Target, the transcriptional regulator KdgR: MSTEPAKYRAPALDKGLDILELLARQAQPMSMGAISQGIGRSRGEIFRMLQVLEERGYLTRDGEGDYVLTNRLFMLGMQQPQVQSISEAALPVMRRLADAIYQPATWWRRPATRSW

Starting antibody Fv: VH: EVQLQQSGPELVQPGASVKISCKTSGYLAIDYTQHWVKQSHGKSLEWIGGIQPQTLIPSYKQSFKDKATLTVDKSSSTAYMELNSLTSEDSAVYYCATFFYAYWGQGTLVTVSA VL: DILLTQSPAILSVSPGERVSFSCRASQSVDDVLHWFQQRINGSPRLLIEYATDLASGIPSRFSGSGSGTDFTLTINSVESEDIADYYCQQTFSYPYTFGSGTKLEIK

Predicted structure:
Amino acid sequence: MSTEPAKYRAPALDKGLDILELLARQAQPMSMGAISQGIGRSRGEIFRMLQVLEERGYLTRDGEGDYVLTNRLFMLGMQQPQVQSISEAALPVMRRLADAIYQPATWWRRPATRSW
Amino acid sequence: EVQLQQSGPELVQPGASVKISCKTSGYLAIDYTQHWVKQSHGKSLEWIGGIQPQTLIPSYKQSFKDKATLTVDKSSSTAYMELNSLTSEDSAVYYCATFFYAYWGQGTLVTVSA
Amino acid sequence: DILLTQSPAILSVSPGERVSFSCRASQSVDDVLHWFQQRINGSPRLLIEYATDLASGIPSRFSGSGSGTDFTLTINSVESEDIADYYCQQTFSYPYTFGSGTKLEIK
């Protein structure tokens, strides 16, 4: 059994992130025991992190009491500037494709009144 | 500092409904699950349920699932509990609480009179 | 549902005495057990969270111990402002439940 490195300053944050990342990788509900085993920490070590994550809306429990991620992380991710920039860059390309498919014969042959 | 301000006392007839509000001010406590607790006169505390204000996912004690409806208006930082089909057994003080029960409202007295 | 049994129902002590409150769970709640104080006409006030952790702003004369099914709240030197009802609560599993309460009286 290895000991946790003495230089960690925020072990609770590490534990919370480990829980979130494990649940994301497994992509299905997990019991507290399964989470404990999956991140190599005892139930006593992770109870508080699970409660915080649930109270803050990152996790919820299903009808069997297993933990599942909510859409909270997705909501935060969609607010990232880089994600927004990708969406903005994609719109002109998607618009040009739609115009080409919709009116390919009219784009370069029609009079100027409605041609592009 | 976080404060939870509940709506005032209610005197209602059997069969009626009541909607209790709980407004959170100050800190970011509205980001945490909003819990509701019943206390009948001279009795212990009974958890009714909670609602997460970002996901809007509620949890209810089974005995309250058809009695109480929990909602949140995040724009006004206000949680609500509606109690329906009131009987004398619903007469109690109702509390809201948040931030792992570190902050409680002042309580709302509901009296159901014949 | 997890039943929390508090004993005794009433504690009557003199100022300065040490007092202990008992809470027994019908099944293990690990350390996910919290303690509250409720003064007359007041809202509940969090004292101890997770069996042993003193909540912010709570005097050091309060302490908690136990795990699993048997839990104890202790006031090491009772003061007159400690007159209140005391409740335990588990948040280990739904539905969350409270104990029946213990009333503290000062002689």
């Amino acid at each position: 059994m290895s000991t946790e490195p003495a230089k960690y300053r925020a072990p609770a944050l590490d534990k919370g992130l480990d829980i979130l990342e494990l649940l994301a990788r497994q992509a299905q509900p997990m019991s507290m025991g399964a989470i404990s085993q999956g991140i190599g920490r005892s139930r006593g070590e992770i109870f508080r992190m699970l409660q915080v994550l649930e109270e803050r809306g990152y996790l919820t429990r299903d009808g069997e009491g297993d933990y599942v991620l909510t859409n909270r992380l997705f909501m935060l991710g969609m607010q990232q500037p880089q994600v927004q920039s990708i969406s903005e860059a994609a719109l002109p390309v998607m618009r040009r494709l739609a115009d080409a498919i919709y009116q390919p014969a009219t784009w370069w042959r029609r009079p100027a009144t409605r041609s592009w | 500092e976080v404060q939870l301000q509940q709506s005032g006392p209610e005197l209602v007839q059997p069969g009626a409904s009541v909607k209790i509000s709980c407004k959170t001010s100050g800190y970011l406590a509205i980001d945490y699950t909003q819990h509701w607790v019943k206390q009948s006169h001279g009795k212990s505390l009974e958890w009714i349920g909670g609602i997460q204000p970002q996901t809007l996912i509620p949890s209810y004690k089974q005995s309250f699932k058809d009695k109480a409806t929990l909602t949140v208006d995040k724009s006004s930082s206000t949680a609500y509990m509606e109690l329906n089909s009131l009987t004398s057994e619903d007469s109690a003080v109702y509390y809201c609480a948040t931030f792992f029960y570190a902050y409680w409202g002042q309580g709302t007295l509901v009296t159901v009179s014949a | 549902d997890i039943l929390l049994t508090q004993s005794p129902a009433i504690l009557s002590v003199s100022p300065g005495e040490r007092v202990s409150f008992s809470c027994r769970a019908s099944q293990s709640v690990d350390d996910v057990l919290h303690w509250f104080q409720q003064r007359i006409n007041g809202s509940p006030r969090l004292l101890i969270e997770y069996a042993t952790d003193l909540a912010s702003g709570i005097p050091s004369r309060f302490s908690g111990s136990g795990s699993g099914t048997d839990f104890t709240l202790t006031i090491n030197s009772v003061e007159s402002e400690d007159i209140a009802d005391y409740y335990c609560q588990q948040t280990f599993s739904y539905p969350y439940t409270f104990g029946s309460g213990t009333k503290l009286e000062i002689k």

The site is a mostly helical surface of KdgR. The VL loops face Arg43, Phe47, Arg48 and Gln51, while the VH loops gather around Glu55, Arg56 and Gly57 and reach toward Thr70 and Arg72. Binder residues are marked VH or VL and numbered sequentially along each chain; unmarked residues belong to KdgR. All structures here are modeled, so every effect on binding is a prediction rather than a measurement.

Trial 1 makes VH Q52E and Q54H, and this variant is predicted to bind far worse. In the starting design, VH Gln52 hydrogen-bonds to the backbone of Glu55 and Arg56, and VH Gln54 rests against Arg72. The variant has no reliable pose. Glutamate lacks glutamine's hydrogen-bond donor, a possible cause, though the two swaps cannot be separated.

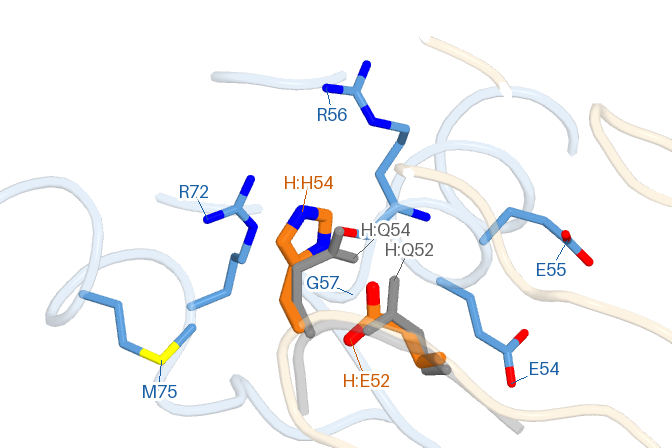
VH Q52E and Q54H near Glu55, Arg56 and Arg72, with old side chains gray, new ones orange and target residues blue. Throughout, dashed lines are the polar contacts of just the one model drawn; the text goes by what most predictions agree on, which may be fewer bonds.

Trial 2 combines VH F100Y with VL V32E, T91I and S93G, sharply reducing predicted affinity. The model cannot place this variant with confidence. VL Thr91 normally hydrogen-bonds to Gln51, which an isoleucine side chain cannot do, and VL Val32 lies against Phe47, an unlikely home for a charge. Either could contribute.

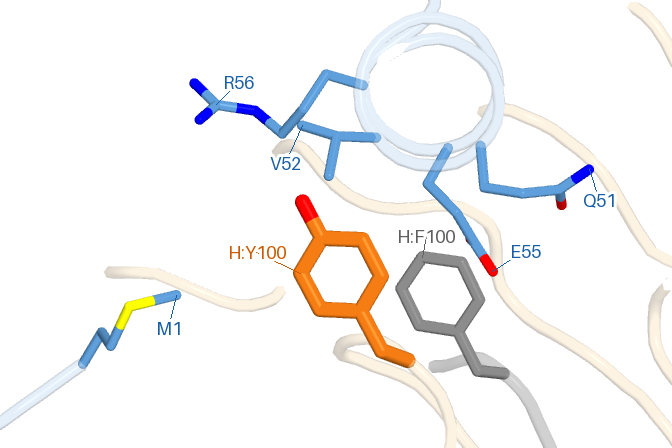
VH F100Y with Gln51, Val52 and Glu55.

Trial 3 tries VH F100Y with VL Y50G, D53G and F92N. Relative to the working design, the modeled interaction is weaker, and the pose is uncertain. The glycines remove both the VL Tyr50 ring that lies against Arg48 and the VL Asp53 salt bridge to it. VL Phe92, which touches Met32 and Phe47, also becomes smaller and polar.

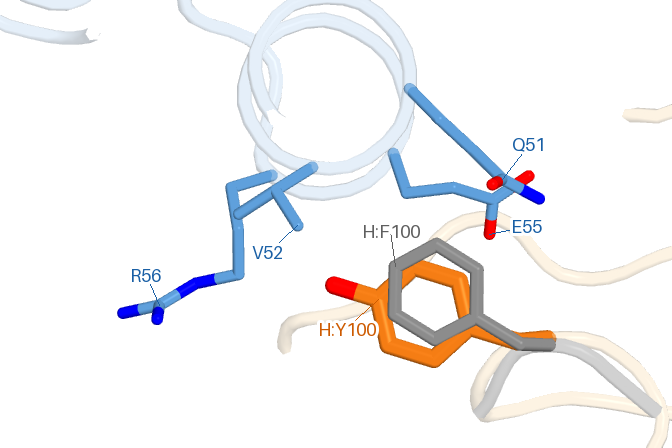
VH F100Y beside Gln51, Val52, Glu55 and Arg56.

Trial 4, VH Q52W with VL T91H, is dropped, as its predicted binding is far worse. Both swaps put rings where smaller polar side chains make hydrogen bonds, to the Glu55–Arg56 backbone and to Gln51 respectively. Crowding is plausible, but no dependable pose emerges to confirm it.

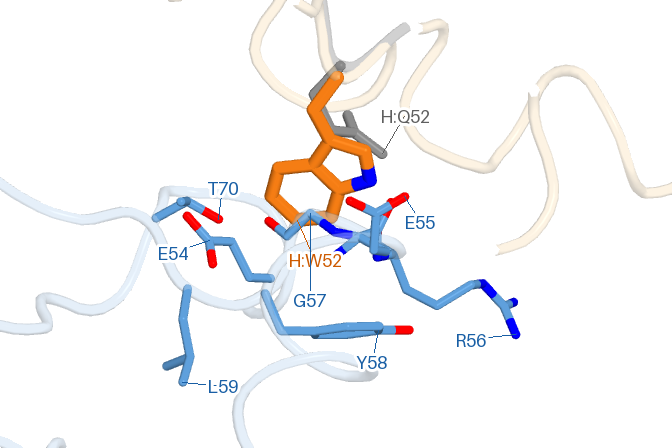
VH Q52W laid onto the earlier design's pose, near Glu55, Arg56 and Gly57.

Trial 5 pairs VH F100L with VL Y50W. The variant is predicted to bind better and becomes the working design. VH Phe100 touches Gln51, Val52 and Glu55, whereas leucine keeps only Glu55. The larger VL Trp50 retains Arg48 and extends to Gln51, while VH Thr55 slips off Thr70. Leucine may fit more easily, or tryptophan may add useful surface; the contacts do not decide it.

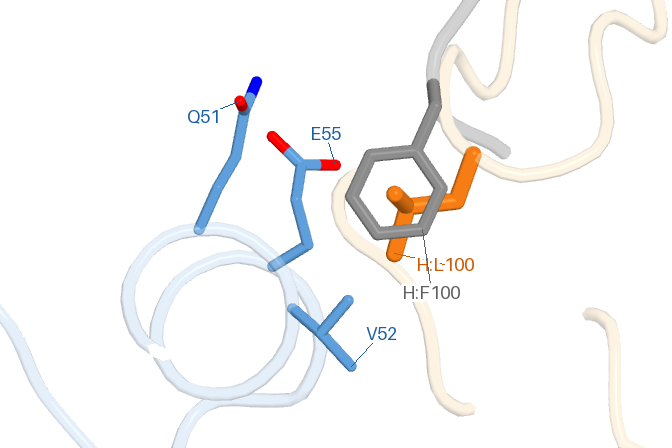
VH F100L with Gln51, Val52 and Glu55.

Trial 6 introduces VL V32N and Y94K, which reduce predicted affinity. VL Asn32 still meets Phe47, but offers a polar amide to a nonpolar ring. VL Tyr94 hydrogen-bonds to Glu54 and leans on Arg61; lysine forms a salt bridge with Glu54 but gives up Arg61. VL Phe92 also loses its backbone hydrogen bond to Arg61. The new charge pair apparently does not cover these costs.

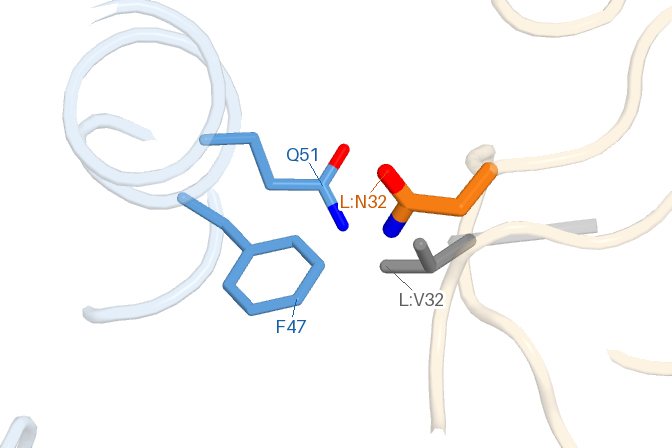
VL V32N with Phe47 and Gln51.

Trial 7 makes VH Q54I and T55D, leaving the computed interaction much weaker than the working design's. The original residues sit against Arg72 and Gly57 respectively, and the variant finds no trustworthy pose. Aspartate may be costly to strip of water beside a glycine, though isoleucine could be equally responsible.

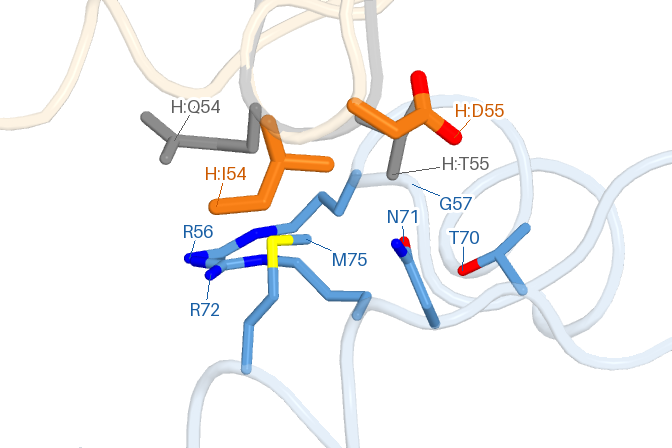
VH Q54I and T55D laid onto the earlier design's pose, near Gly57, Thr70 and Arg72.

Trial 8, VH T55S with VL F92L, is set aside because it is predicted to bind worse. Serine lacks threonine's methyl group and loses the contact with Gly57, and nearby VH Ile57 leaves Thr70. VL Leu92 preserves both the Phe47 contact and the backbone hydrogen bond to Arg61. The visible losses are on VH, although leucine may also cover Phe47 less well.

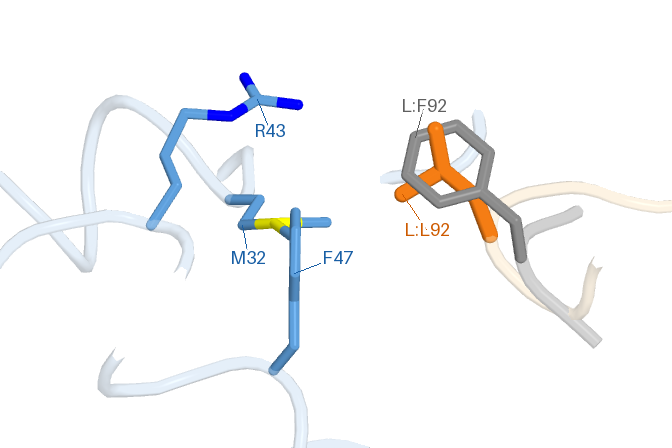
VL F92L with Met32, Arg43 and Phe47.

Trial 9 restores the starting residues through VH L100F and VL W50Y, and adds VL S93R and Y96S. The variant is expected to bind worse. VH Phe100 regains Gln51 and Val52, and VL Tyr50 hydrogen-bonds to Gln51. However, VL Arg93 and Ser96 make no lasting contact, where serine grazes Arg61 and tyrosine brushes Gln51, Glu54, Glu55 and Arg61. Losing that ring may matter, as may undoing the earlier gain.

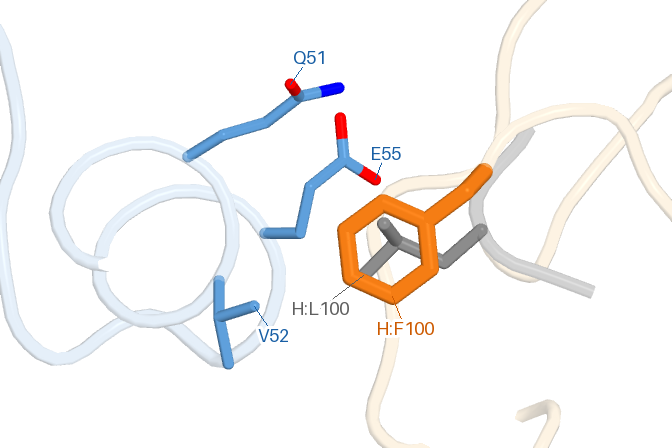
VH L100F with Gln51, Val52 and Glu55, the old binder laid onto the new pose.

Trial 10 combines VH T55D with VL D31E, V32E and W50D, greatly reducing predicted affinity and leaving the pose unresolved. Acids might seem suited to this arginine-rich surface, but VL Asp31 already pairs with Arg48. The added charges replace side chains that pack against Gly57, Phe47, Arg48 and Gln51, and those on VL may repel one another.

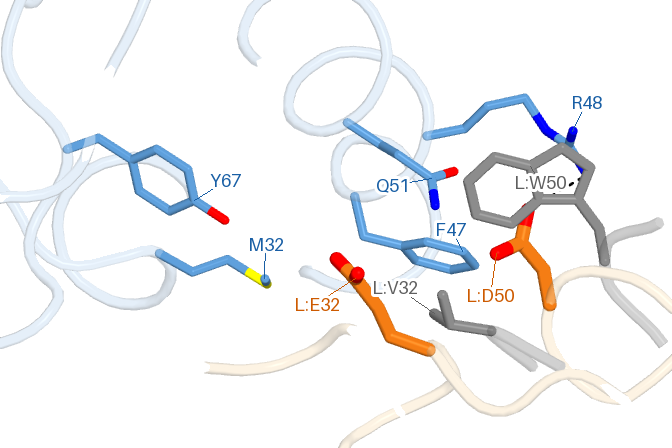
VL W50D and V32E near Phe47, Arg48 and Gln51.

Trial 11 makes VL D30E and D31I. The modeled interaction is stronger, and both swaps enter the working design. The longer VL Glu30 keeps the salt bridge to Arg43 and now also packs along Arg43 and Phe47. VL Ile31 trades a salt bridge with Arg48 for contact with Phe47. Fuller burial of that ring is a reasonable explanation.

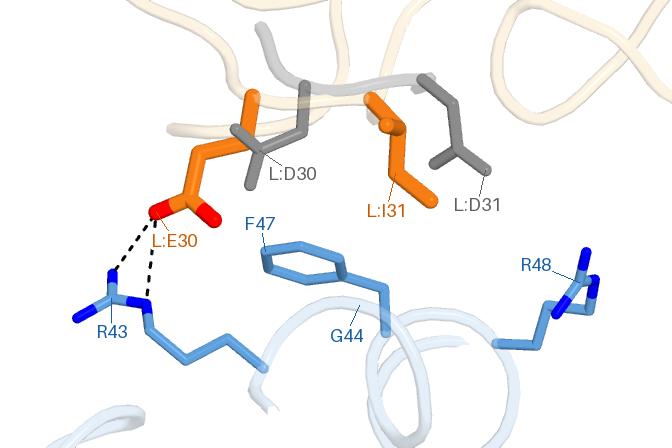
VL D30E and D31I with Arg43, Phe47 and Arg48.

Trial 12, VH L100Y with VL Y94G, is dropped for poorer predicted binding. VH Tyr100 adds Val52 to leucine's current contacts with Gln51 and Glu55, but VH His35 stops packing against Glu55. Glycine at VL 94 gives up both the Glu54 hydrogen bond and the Arg61 contact. Every variant with VH Tyr100 has lost so far, though always alongside other potentially damaging swaps.

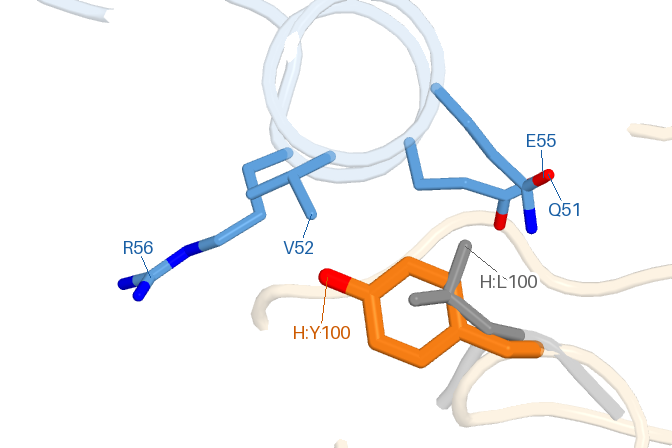
VH L100Y with Gln51, Val52, Glu55 and Arg56.

Trial 13 tries VH Q52E and Q54S, and the variant is predicted to bind far worse. VH Glu52 stays against Arg56 and Gly57, but the hydrogen bonds to the target backbone disappear, and VH Thr55 comes away from Gly57. VH Ser54 still touches Arg72. With trial 1, this suggests that VH 52 needs glutamine's amide to donate to backbone carbonyls.

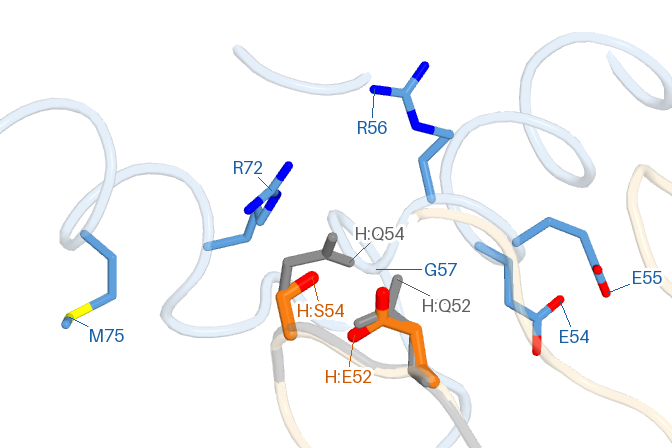
VH Q52E and Q54S near Glu55, Arg56, Gly57 and Arg72.

Trial 14 makes VL E30D and S93A, which together are about neutral for predicted affinity, so the working design stands. VL Asp30 loses Arg43, including the salt bridge, but keeps Phe47. VL Ala93 skims Arg61 just as serine does. The salt bridge looks dispensable, hinting that VL Ile31 supplies more of the gain in trial 11.

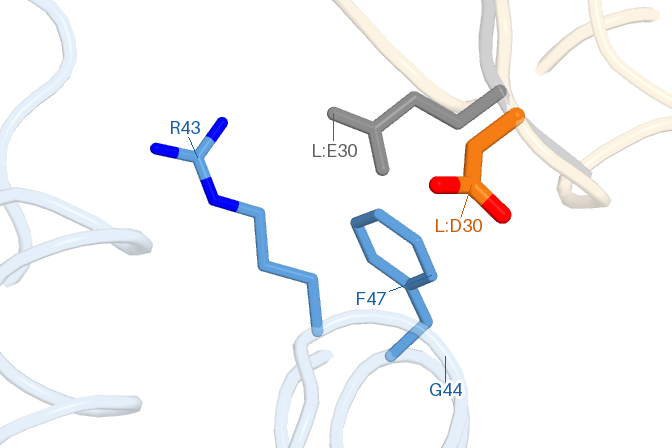
VL E30D with Arg43, Gly44 and Phe47.

Trial 15 pairs VL W50Y with S93D. The computed interaction is neither clearly stronger nor weaker, and neither swap is kept. VL Tyr50 lies against Phe47 and Arg48 as tryptophan does, losing only Gln51. VL Asp93 forms no salt bridge with Arg61 and remains marginal. Either ring seems adequate at VL 50, which tentatively points to VH Leu100 for the gain in trial 5.

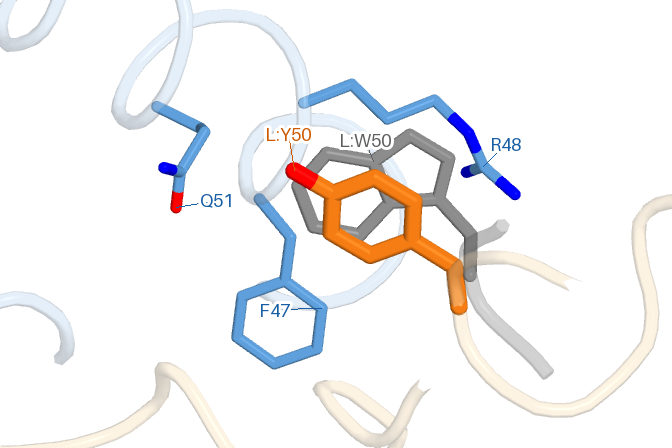
VL W50Y with Phe47, Arg48 and Gln51.

Trial 16, VH Q54N and P58I with VL W50Y and S93A, is a keeper, predicted to bind better. VL Tyr50 holds Phe47 and Arg48 and replaces tryptophan's packing against Gln51 with a hydrogen bond. VH Asn54 retains Arg72, and VL Ala93 still only grazes Arg61. VH 58 has no sustained target contact as either residue, but its neighbor VH Ile57 gains Thr70, and VH Leu100 shifts from Gln51 to Val52 and Arg56. Both VL swaps appeared in neutral trials, so a subtle adjustment of the VH loop is plausible, though no swap is isolated.

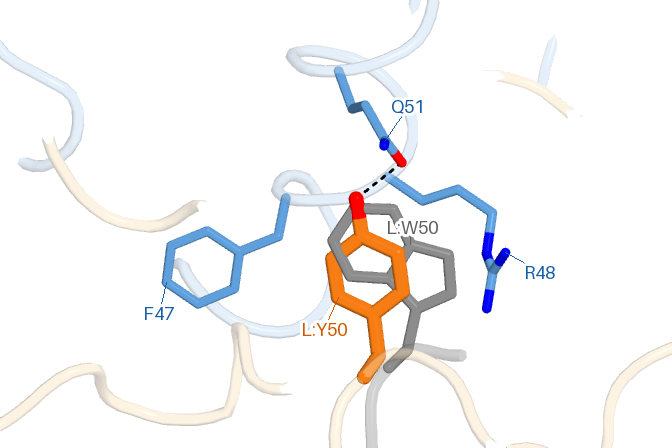
VL W50Y beside Phe47, Arg48 and Gln51.

This variant is the best overall, with a confidently modeled interface and far better predicted binding than the start. It carries VH Q54N, P58I and F100L, and VL D30E, D31I and S93A.

Final design: VH: EVQLQQSGPELVQPGASVKISCKTSGYLAIDYTQHWVKQSHGKSLEWIGGIQPNTLIISYKQSFKDKATLTVDKSSSTAYMELNSLTSEDSAVYYCATFLYAYWGQGTLVTVSA VL: DILLTQSPAILSVSPGERVSFSCRASQSVEIVLHWFQQRINGSPRLLIEYATDLASGIPSRFSGSGSGTDFTLTINSVESEDIADYYCQQTFAYPYTFGSGTKLEIK

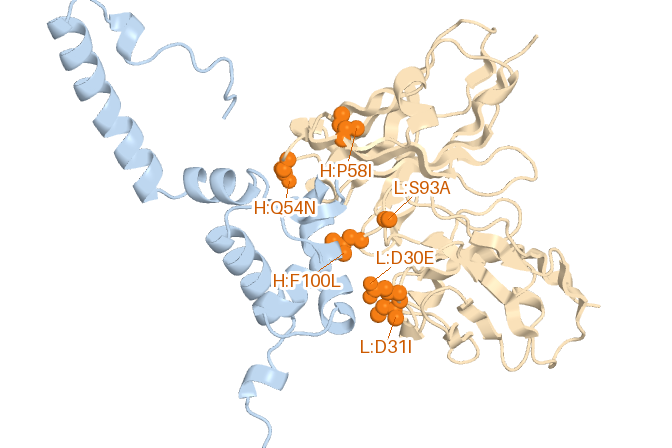
The whole final complex, with KdgR pale blue, the binder pale orange and side chains that differ from the start as orange spheres.

For this site, the predictions favor precise hydrogen bonding around Glu55 and nonpolar cover over Phe47. On VH, Thr33 and His35 hold Glu55, and the amide of VH Gln52 binds the Glu55–Arg56 backbone. The favored designs keep VH Thr55 against Gly57 and use leucine at VH 100. On VL, they surround Phe47 with hydrophobic side chains at 31, 32 and 92, and place an aromatic ring at 50 against Arg48. VL Tyr94 and Tyr96, together with the backbone of VL 91 and 92, engage the Glu54 and Arg61 patch.

Acidic side chains are accommodated at VL 30, facing Arg43, and at VL 49 and 53, facing Arg48, while VL 93 tolerates serine, alanine or aspartate. The predictions argue against an acid or a bulky ring at VH 52, polar residues at VL 32, removal of the VL tyrosines, and extra charge in place of close packing. Because every trial changes several residues, these preferences are inferences from combinations.